# Reading a Helical Interface: A Minibinder against a DUF402 Protein

An arginine is the residue to notice first at this site. It stands on a target helix among leucine, valine and alanine, so a binder must meet a full positive charge and a greasy surface side by side. Further along, the target turns acidic, with aspartate and glutamates on another helix.

The target is a bacterial DUF402 domain-containing protein; the sequence may be one domain of it. The binder is a 63-residue minibinder that makes its contacts through two helices.

Target sequence: MKILEIKRHLNKPDESYLCDLFKRDSDYLVLKYVSEQPGRVASVTFEVGSTTYAYYRAGDGYVLWRMLGPAHDLRGYLFHICRDQVVGEDRVEYLDLLLDIWIDADGRLSILDRDEMEECATKGVLNEQDLVWIARQEQEIIKNRTQIISDFVSILGVSV

Starting binder sequence: MISLYEELRAALRALRAANRRAGEDGWHGRRARRNAEALRERIRALWPQLIAEADEEERRESQ

Here is the predicted structure of the unmutated complex.
Amino acid sequence: MKILEIKRHLNKPDESYLCDLFKRDSDYLVLKYVSEQPGRVASVTFEVGSTTYAYYRAGDGYVLWRMLGPAHDLRGYLFHICRDQVVGEDRVEYLDLLLDIWIDADGRLSILDRDEMEECATKGVLNEQDLVWIARQEQEIIKNRTQIISDFVSILGVSV
Amino acid sequence: MISLYEELRAALRALRAANRRAGEDGWHGRRARRNAEALRERIRALWPQLIAEADEEERRESQ
Repeated sequence: MKILEIKRHLNKPDESYLCDLFKRDSDYLVLKYVSEQPGRVASVTFEVGSTTYAYYRAGDGYVLWRMLGPAHDLRGYLFHICRDQVVGEDRVEYLDLLLDIWIDADGRLSILDRDEMEECATKGVLNEQDLVWIARQEQEIIKNRTQIISDFVSILGVSV
Repeated sequence: MISLYEELRAALRALRAANRRAGEDGWHGRRARRNAEALRERIRALWPQLIAEADEEERRESQ
């Protein structure tokens, strides 16, 4: 079954991806996406055929991606800080808030695009409520990342 | 007096200006790098204050 993933942006056009439904529960949705183009997160590259499992829960302040290489080798976990997350029957939507947290295969934490987020703050694109929300989500993720990832891995039925 | 939100935005703008000059050689570059460091410390302190203010407001509204 195909689910439309809609990533909304503050300062550029929305993006959408057609993903496979991996798992649906009353509380969350997991999508599977196989990359059709190469990409990069932090210092890690992803080839065509790389697989991502993406976790969505309505109202959560982040979307969580488990990112694998073409040989299904773990490359890392990416938290996209967001708001307005909605999980529907045939689509998921969220507003990207610029700040990302990357946890690599060795468990090392990196904060991505902080300078871009701060730039938007200086311009007023991110209001006070947005900044508080982003900071709260960052704190929550940094504090609880091991448990959050462990729960997601359990949902996927795989080894860490 | 300005809000913590406006103080944070002003500090972020000042940091960007200091960073633009931090690449210069000599005294001016060294001064800009020192200013940038002080601003980073200020910004680091402002973020938890902004959160604490929001937490207090939410507590008052929920009582």

All structures and outcomes here were computed, not measured, so none of them is experimental evidence of binding.

The arginine is target R136, and binder D55 and E58 both formed salt bridges with it. Nearby on binder helix 2, W47 rested on target M117, L131 and A135, L50 on E128 and V132, I51 on A135, and A54 on V132. From binder helix 1, Y5 covered N127, E128 and L131 and hydrogen-bonded to the backbone of L126. R9 and R13 reached backbone in the A121–T122 stretch, L12 lay against E118 and T122, and R16 paired with E119. This starting design was the first reference.

## 1. R9I, L12K and R16Y

The first candidate changed three helix 1 residues of the binder: R9I, L12K and R16Y. With these replacements, predicted binding came out far weaker than for the reference, which was kept.

In the reference, R9 hydrogen-bonded to the backbone of target A121 and T122, L12 covered E118 and T122, and R16 held a salt bridge with E119. The model could not place the new side chains reliably, so their contacts are unknown. One likely factor is that R16Y removed a positive charge facing an acidic residue, but the three effects cannot be separated.

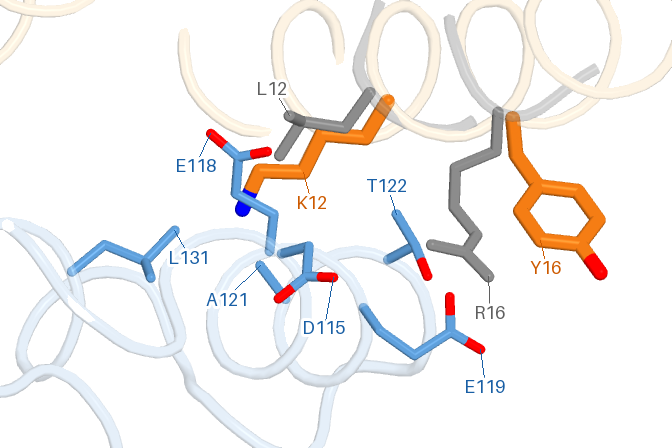
Binder replacements R16Y and L12K laid onto the earlier design's pose, near target E118, E119 and T122; old side chains are gray, new ones orange and target residues blue. Dashes in these pictures mark polar contacts in a single prediction; the text follows the consensus of the predictions, so the two can differ.

## 2. E58D

The second candidate made one replacement on binder helix 2, E58D. Its predicted interface with the target was likely equal to that of the reference, and the reference stayed in place.

E58 formed a salt bridge with target R136, and D58 formed it too. Aspartate is one carbon shorter than glutamate but carries the same negative charge, which probably explains why so little changed.

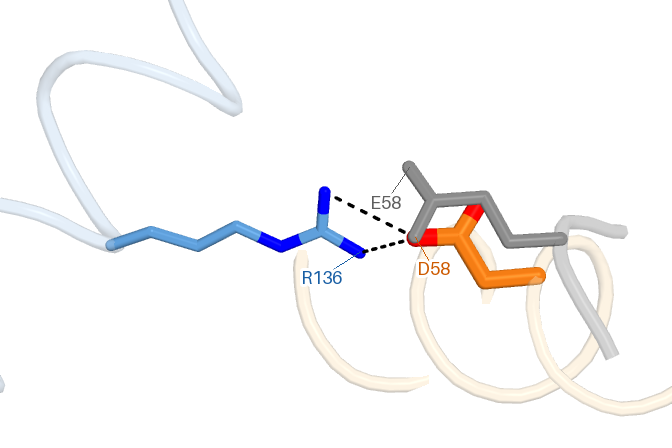
Binder replacement E58D beside target R136.

## 3. L12M, R16V and E58A

This candidate combined L12M and R16V on binder helix 1 with E58A on helix 2. Once they were made together, binding was expected to decrease greatly relative to the reference, which was not replaced.

L12 had covered target E118 and T122, R16 had paired with E119, and E58 had paired with R136. No dependable arrangement emerged for the new side chains. Two of the replacements swapped a charged residue for an uncharged one, so lost salt bridges may have contributed; the trial does not show which change mattered most.

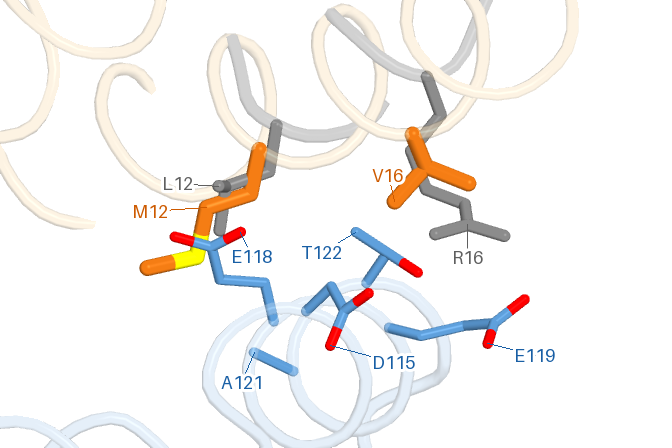
Binder replacements L12M and R16V near target E118, E119 and T122.

## 4. Y5S

Here a single residue on binder helix 1 changed: Y5S. With this replacement, predicted binding came out far weaker than for the reference, so Y5 was retained.

Y5 had lain across target N127, E128 and L131 while hydrogen-bonding to the backbone of L126. The prediction gave S5 no well-defined place against the target. Serine is small and has no aromatic ring, so it probably could not cover the surface that tyrosine had filled.

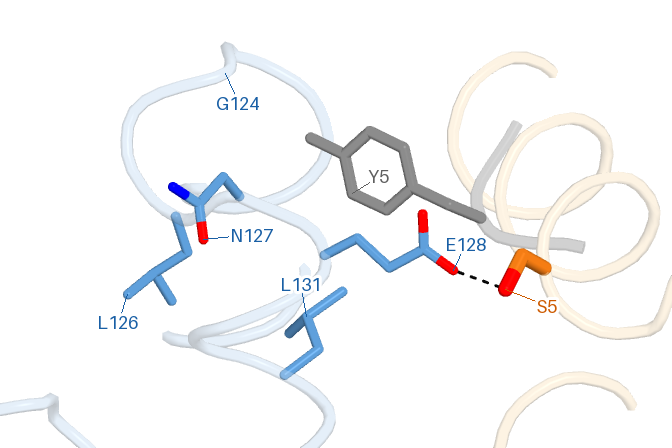
Binder replacement Y5S near target L126, N127, E128 and L131.

## 5. L8K, R13L and E58D

The fifth candidate carried L8K and R13L on binder helix 1 and E58D on helix 2. Its predicted interface was likely far worse than that of the reference, which again stood.

L8 had only grazed target L131. R13 had rested on T122 and hydrogen-bonded to its backbone, and E58 had paired with R136. The new contacts could not be read with confidence. E58D alone had been predicted neutral, so suspicion falls on L8K, R13L or their combination. L8K put a charge near a greasy leucine, a plausible but unproven cost.

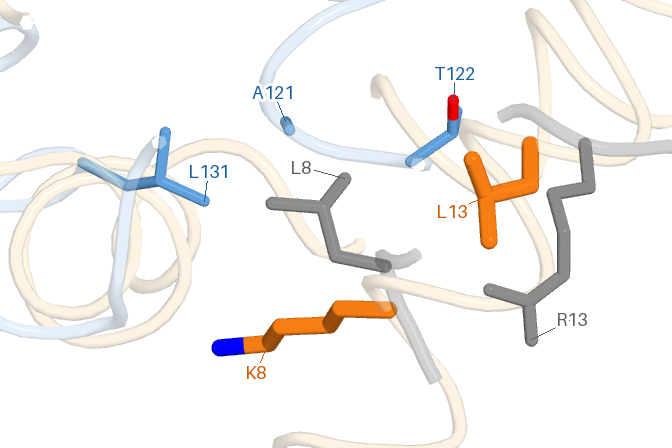
Binder replacements R13L and L8K laid onto the earlier design's pose, near target A121, T122 and L131.

## 6. I51V

One residue on binder helix 2 was replaced: I51V. Once it was in place, binding was expected to increase relative to the reference. This candidate became the new reference, so later designs carried V51.

I51 had rested on target A135, and V51 did the same. The listed contacts therefore do not explain the gain. Valine is slightly smaller and still greasy, so it may simply have suited the small alanine better.

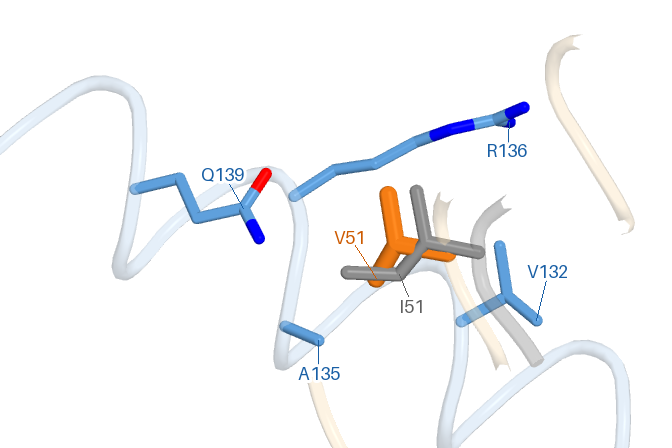
Binder replacement I51V near target V132, A135, R136 and Q139.

## 7. R9I, R13Q and V51T

This candidate joined R9I and R13Q on binder helix 1 with V51T on helix 2. With the three replacements, predicted binding came out weaker than for the reference, which kept its place.

I9 lay against target A121 but lost R9's hydrogen bonds to the backbone of A121 and T122. Q13 still touched T122 without R13's backbone hydrogen bond. T51 stayed on A135, reached R136 and Q139, and hydrogen-bonded to Q139; binder W47 also gained a hydrogen bond to E138. Y5 no longer rested on N127. The lost backbone hydrogen bonds may have outweighed the new contacts, though the blame cannot be divided.

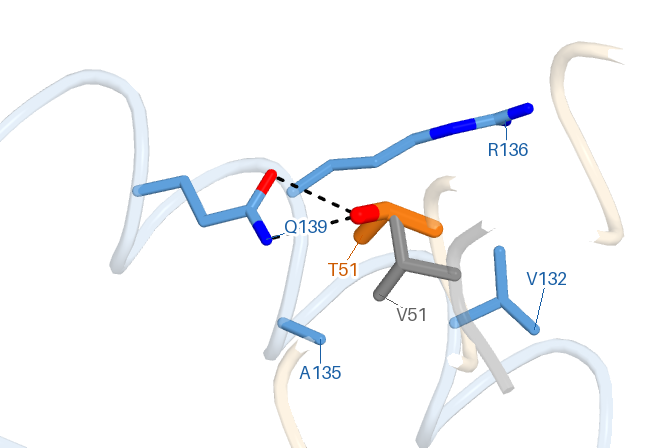
Binder replacement V51T near target A135, R136 and Q139.

## 8. R13F, V51W and E53Y

The eighth candidate introduced three aromatic residues into the binder: R13F on helix 1, with V51W and E53Y on helix 2. Its predicted interface was likely far worse than that of the reference, which was left unchanged.

R13 had hydrogen-bonded to the backbone of target T122, V51 had rested on A135, and E53 had sat close to E128, an unfavorable pairing of like charges. Removing that clash did not rescue the design. The new positions were too uncertain to interpret, but tryptophan is much larger than valine and may have been too bulky beside A135.

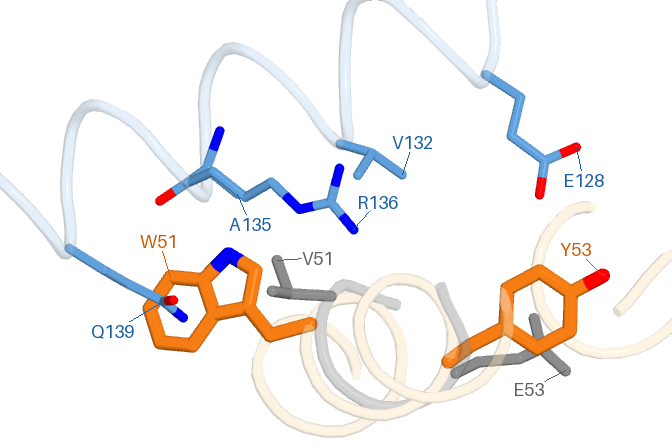
Binder replacements V51W and E53Y laid onto the earlier design's pose, near target E128, A135 and R136.

## 9. Y5R, L50R and D55Y

This candidate placed Y5R on binder helix 1 and L50R and D55Y on helix 2. Once all three were made, binding was expected to decrease greatly relative to the reference, which was retained.

Y5 had covered target N127, E128 and L131, L50 had rested on V132, and D55 had formed a salt bridge with R136. The model offered no settled contacts for the replacements. Two extra arginines and one lost aspartate made the binder more positive near R136, so charge repulsion is a reasonable suspect, alongside the loss of greasy contact.

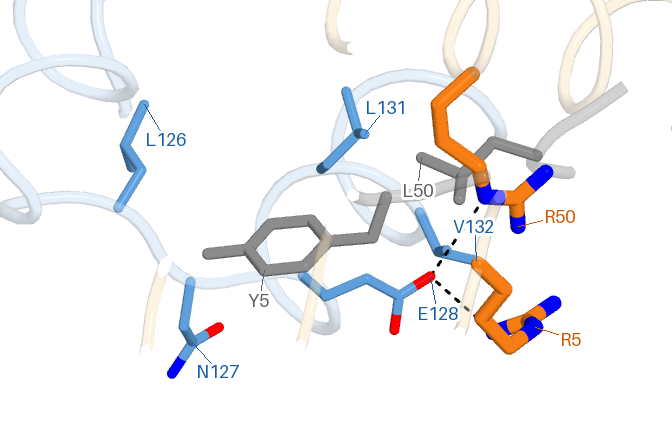
Binder replacements Y5R and L50R near target N127, E128, L131 and V132.

## 10. L50Y

A single replacement followed on binder helix 2: L50Y. With it, predicted binding came out far weaker than for the reference, so L50 stayed.

L50 had rested on target V132. Where Y50 would go was not clear from the prediction. Tyrosine is larger than leucine and carries a polar hydroxyl group, so it was probably a poor match for the space beside V132.

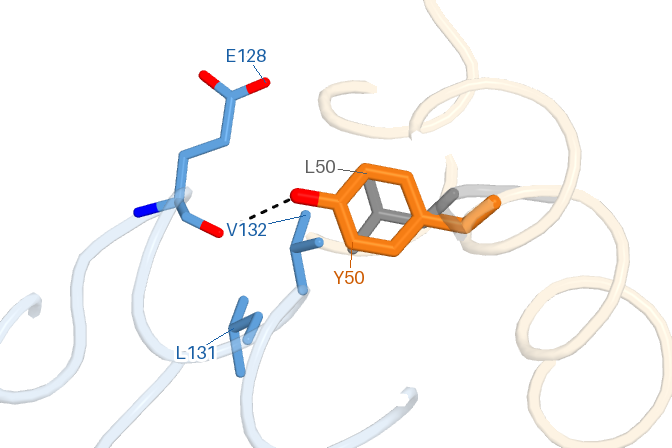
Binder replacement L50Y near target E128, L131 and V132.

## 11. R16V, N19R and I43V

This candidate combined R16V and N19R on binder helix 1 with I43V on helix 2. Its predicted interface was likely better than that of the reference. It became the new reference, carrying all three replacements forward along with V51.

R16 had paired with target E119; V16 instead lay against E119 and T122. N19 had made no lasting contact, whereas R19 formed salt bridges with D115 and E118 and hydrogen-bonded to the backbone of D115. Binder R40, itself unchanged, also gained salt bridges with D115 and E118. I43 had only brushed E118, and V43 made no steady contact. The new positive charge facing two acids is the likeliest source of the gain, but the replacements were not tested separately.

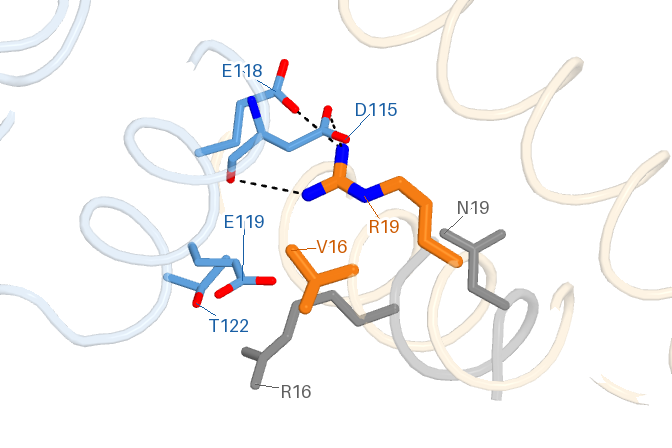
Binder replacements R16V and N19R near target D115, E118, E119 and T122.

## 12. E7Q, A36I and A52G

The next candidate changed E7Q on binder helix 1 and A36I and A52G on helix 2. Once these were made, binding was expected to decrease relative to the reference, which remained in use.

None of the three positions touched the target steadily before or after. Elsewhere, binder R40 lost its salt bridges with D115 and E118, while W47 gained contacts with I134, A135 and E138. The loss at R40 fits the weaker prediction, but the contacts do not show how the replacements caused it.

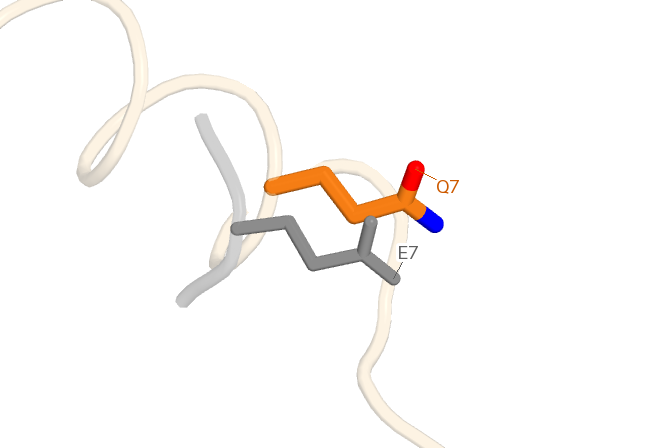
Binder replacement E7Q, with no target residue close enough to be drawn.

## 13. L12M, G29T and E58A

This candidate held L12M on binder helix 1 and G29T and E58A on helix 2. With these replacements, predicted binding came out far weaker than for the reference, which was kept.

L12 had rested on target E118; M12 made only light contact with E118, A121 and T122. Neither G29 nor T29 met the target. E58 had paired with R136, while A58 made no lasting contact. Alanine has no charge to offer an arginine, a probable part of the loss, though L12M was present too.

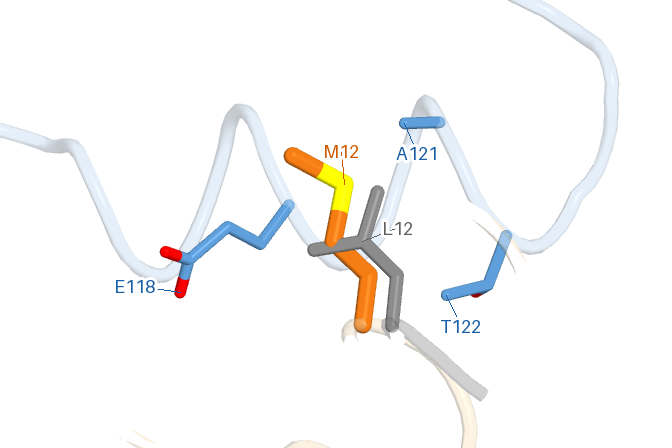
Binder replacement L12M near target E118, A121 and T122.

## 14. R9M

One binder helix 1 residue changed: R9M. Its predicted interface was likely equal to that of the reference, so the reference did not move.

R9's hydrogen bonds to the backbone of target A121 and T122 disappeared, and M9 only skimmed A121, T122 and L131. Binder W47 meanwhile gained contacts with I134, A135 and E138. These may have offset the loss.

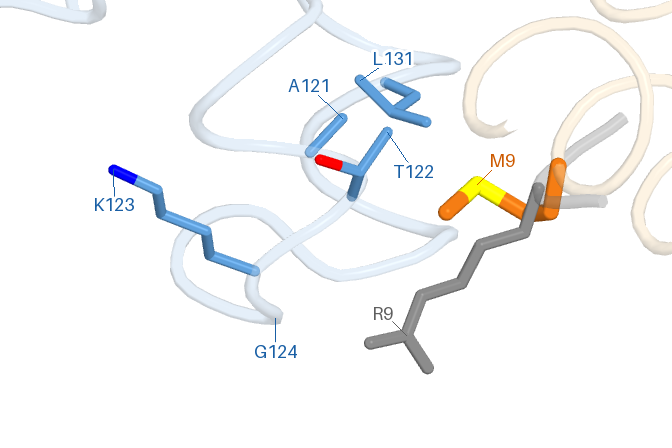
Binder replacement R9M near target A121, T122 and L131.

## 15. R9M, E56R and E61R

This candidate repeated R9M and added E56R and E61R on binder helix 2. Once the three were combined, binding was expected to stay level with the reference, which was retained.

M9 rested on target A121 without R9's backbone hydrogen bonds. Positions 56 and 61 made no steady contact before or after. Being away from the target surface, they probably had little to add or spoil.

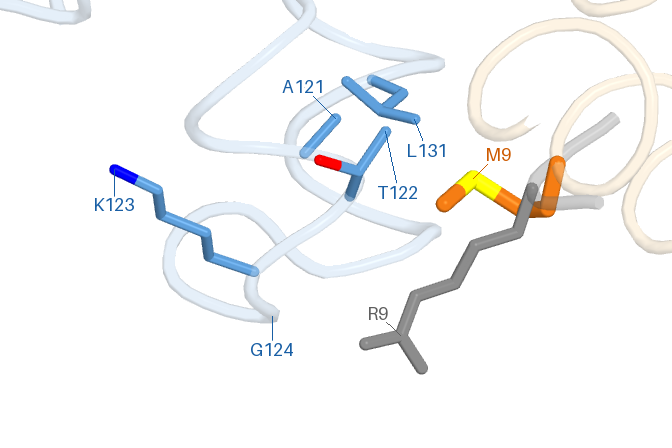
Binder replacement R9M, made alongside E56R and E61R, near target A121, T122 and L131.

## 16. R9Y, R19E and A54N

Here R9Y and R19E changed binder helix 1, and A54N changed helix 2. With these replacements, predicted binding came out far weaker than for the reference, which stood.

R9 had hydrogen-bonded to the backbone of target A121 and T122, R19 had paired with D115 and E118, and A54 had rested on V132. The modelled contacts of the new residues were not reliable. R19E would set a negative charge against two acids, so repulsion is a likely contributor, though not an isolated one.

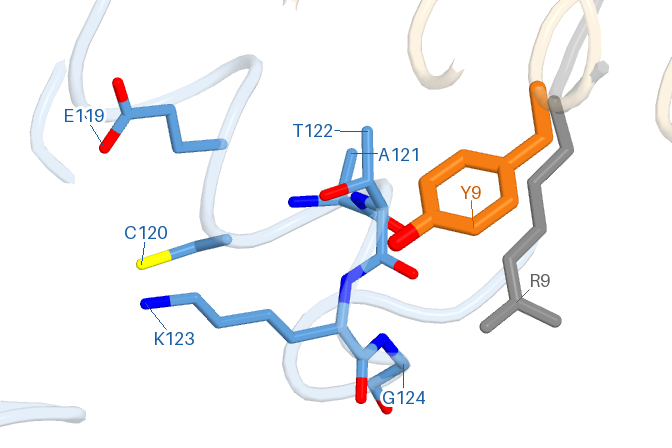
Binder replacement R9Y laid onto the earlier design's pose, near target A121, T122 and K123.

## 17. R40Y

The last candidate made one replacement on binder helix 2: R40Y. Its predicted interface was likely worse than that of the reference, so R40 was kept.

R40 had formed salt bridges with target D115 and E118; Y40 only just met E118. Binder R19 also lost its contacts with D115. Tyrosine carries no positive charge to answer the acids, which probably accounts for the drop.

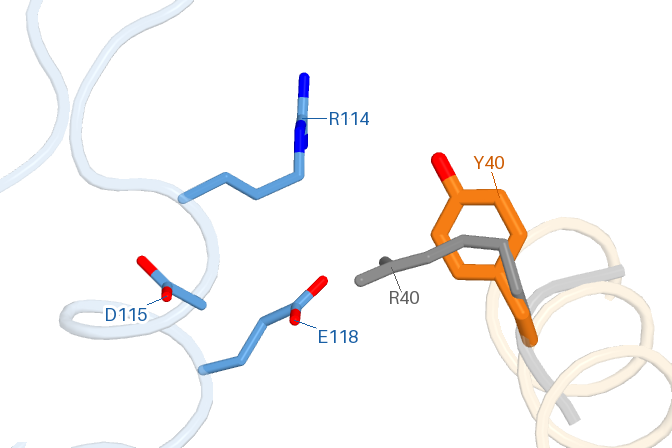
Binder replacement R40Y near target R114, D115 and E118.

## The final design

The overall best was the design from candidate 11, predicted to bind far better than the starting design. It differs by R16V, N19R, I43V and I51V.

Final binder sequence: MISLYEELRAALRALVAARRRAGEDGWHGRRARRNAEALRERVRALWPQLVAEADEEERRESQ

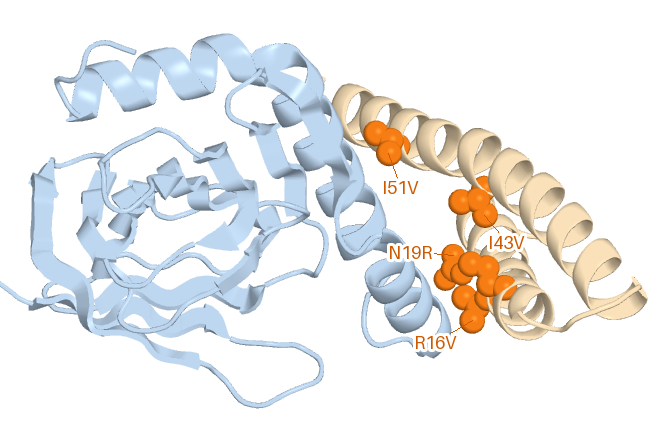
The whole final complex, with the target pale blue, the binder pale orange and the side chains that differ from the start shown as orange spheres.

## What this target wants from a binder

The predictions favor positive charge opposite target D115 and E118. R40 has the clearest support, because R40Y alone was predicted weaker. R19 arrived with a gain and R19E with a large loss, but both came in combinations.

At target R136, they favor negative charge. E58 and D58 served equally well, while both designs with E58A fell far behind, always with other changes. D55 makes the same kind of salt bridge and is sensibly kept.

Over the greasy stretch, they favor an aromatic residue at position 5, where serine alone was very costly, and leucine at position 50, where tyrosine alone was equally so. Position 51 favors valine; threonine and tryptophan appeared only in weaker combinations. L12 is best kept, though its replacements were never tested alone.

Position 9 looks more forgiving, since methionine held level with arginine. Valine at position 16 is acceptable alongside R19, but its own effect is unknown. What to avoid is small or charged residues in place of Y5, bulk at position 50, and negative charge facing D115 and E118. Residues away from the interface still deserve care: one set of such replacements was predicted to weaken binding.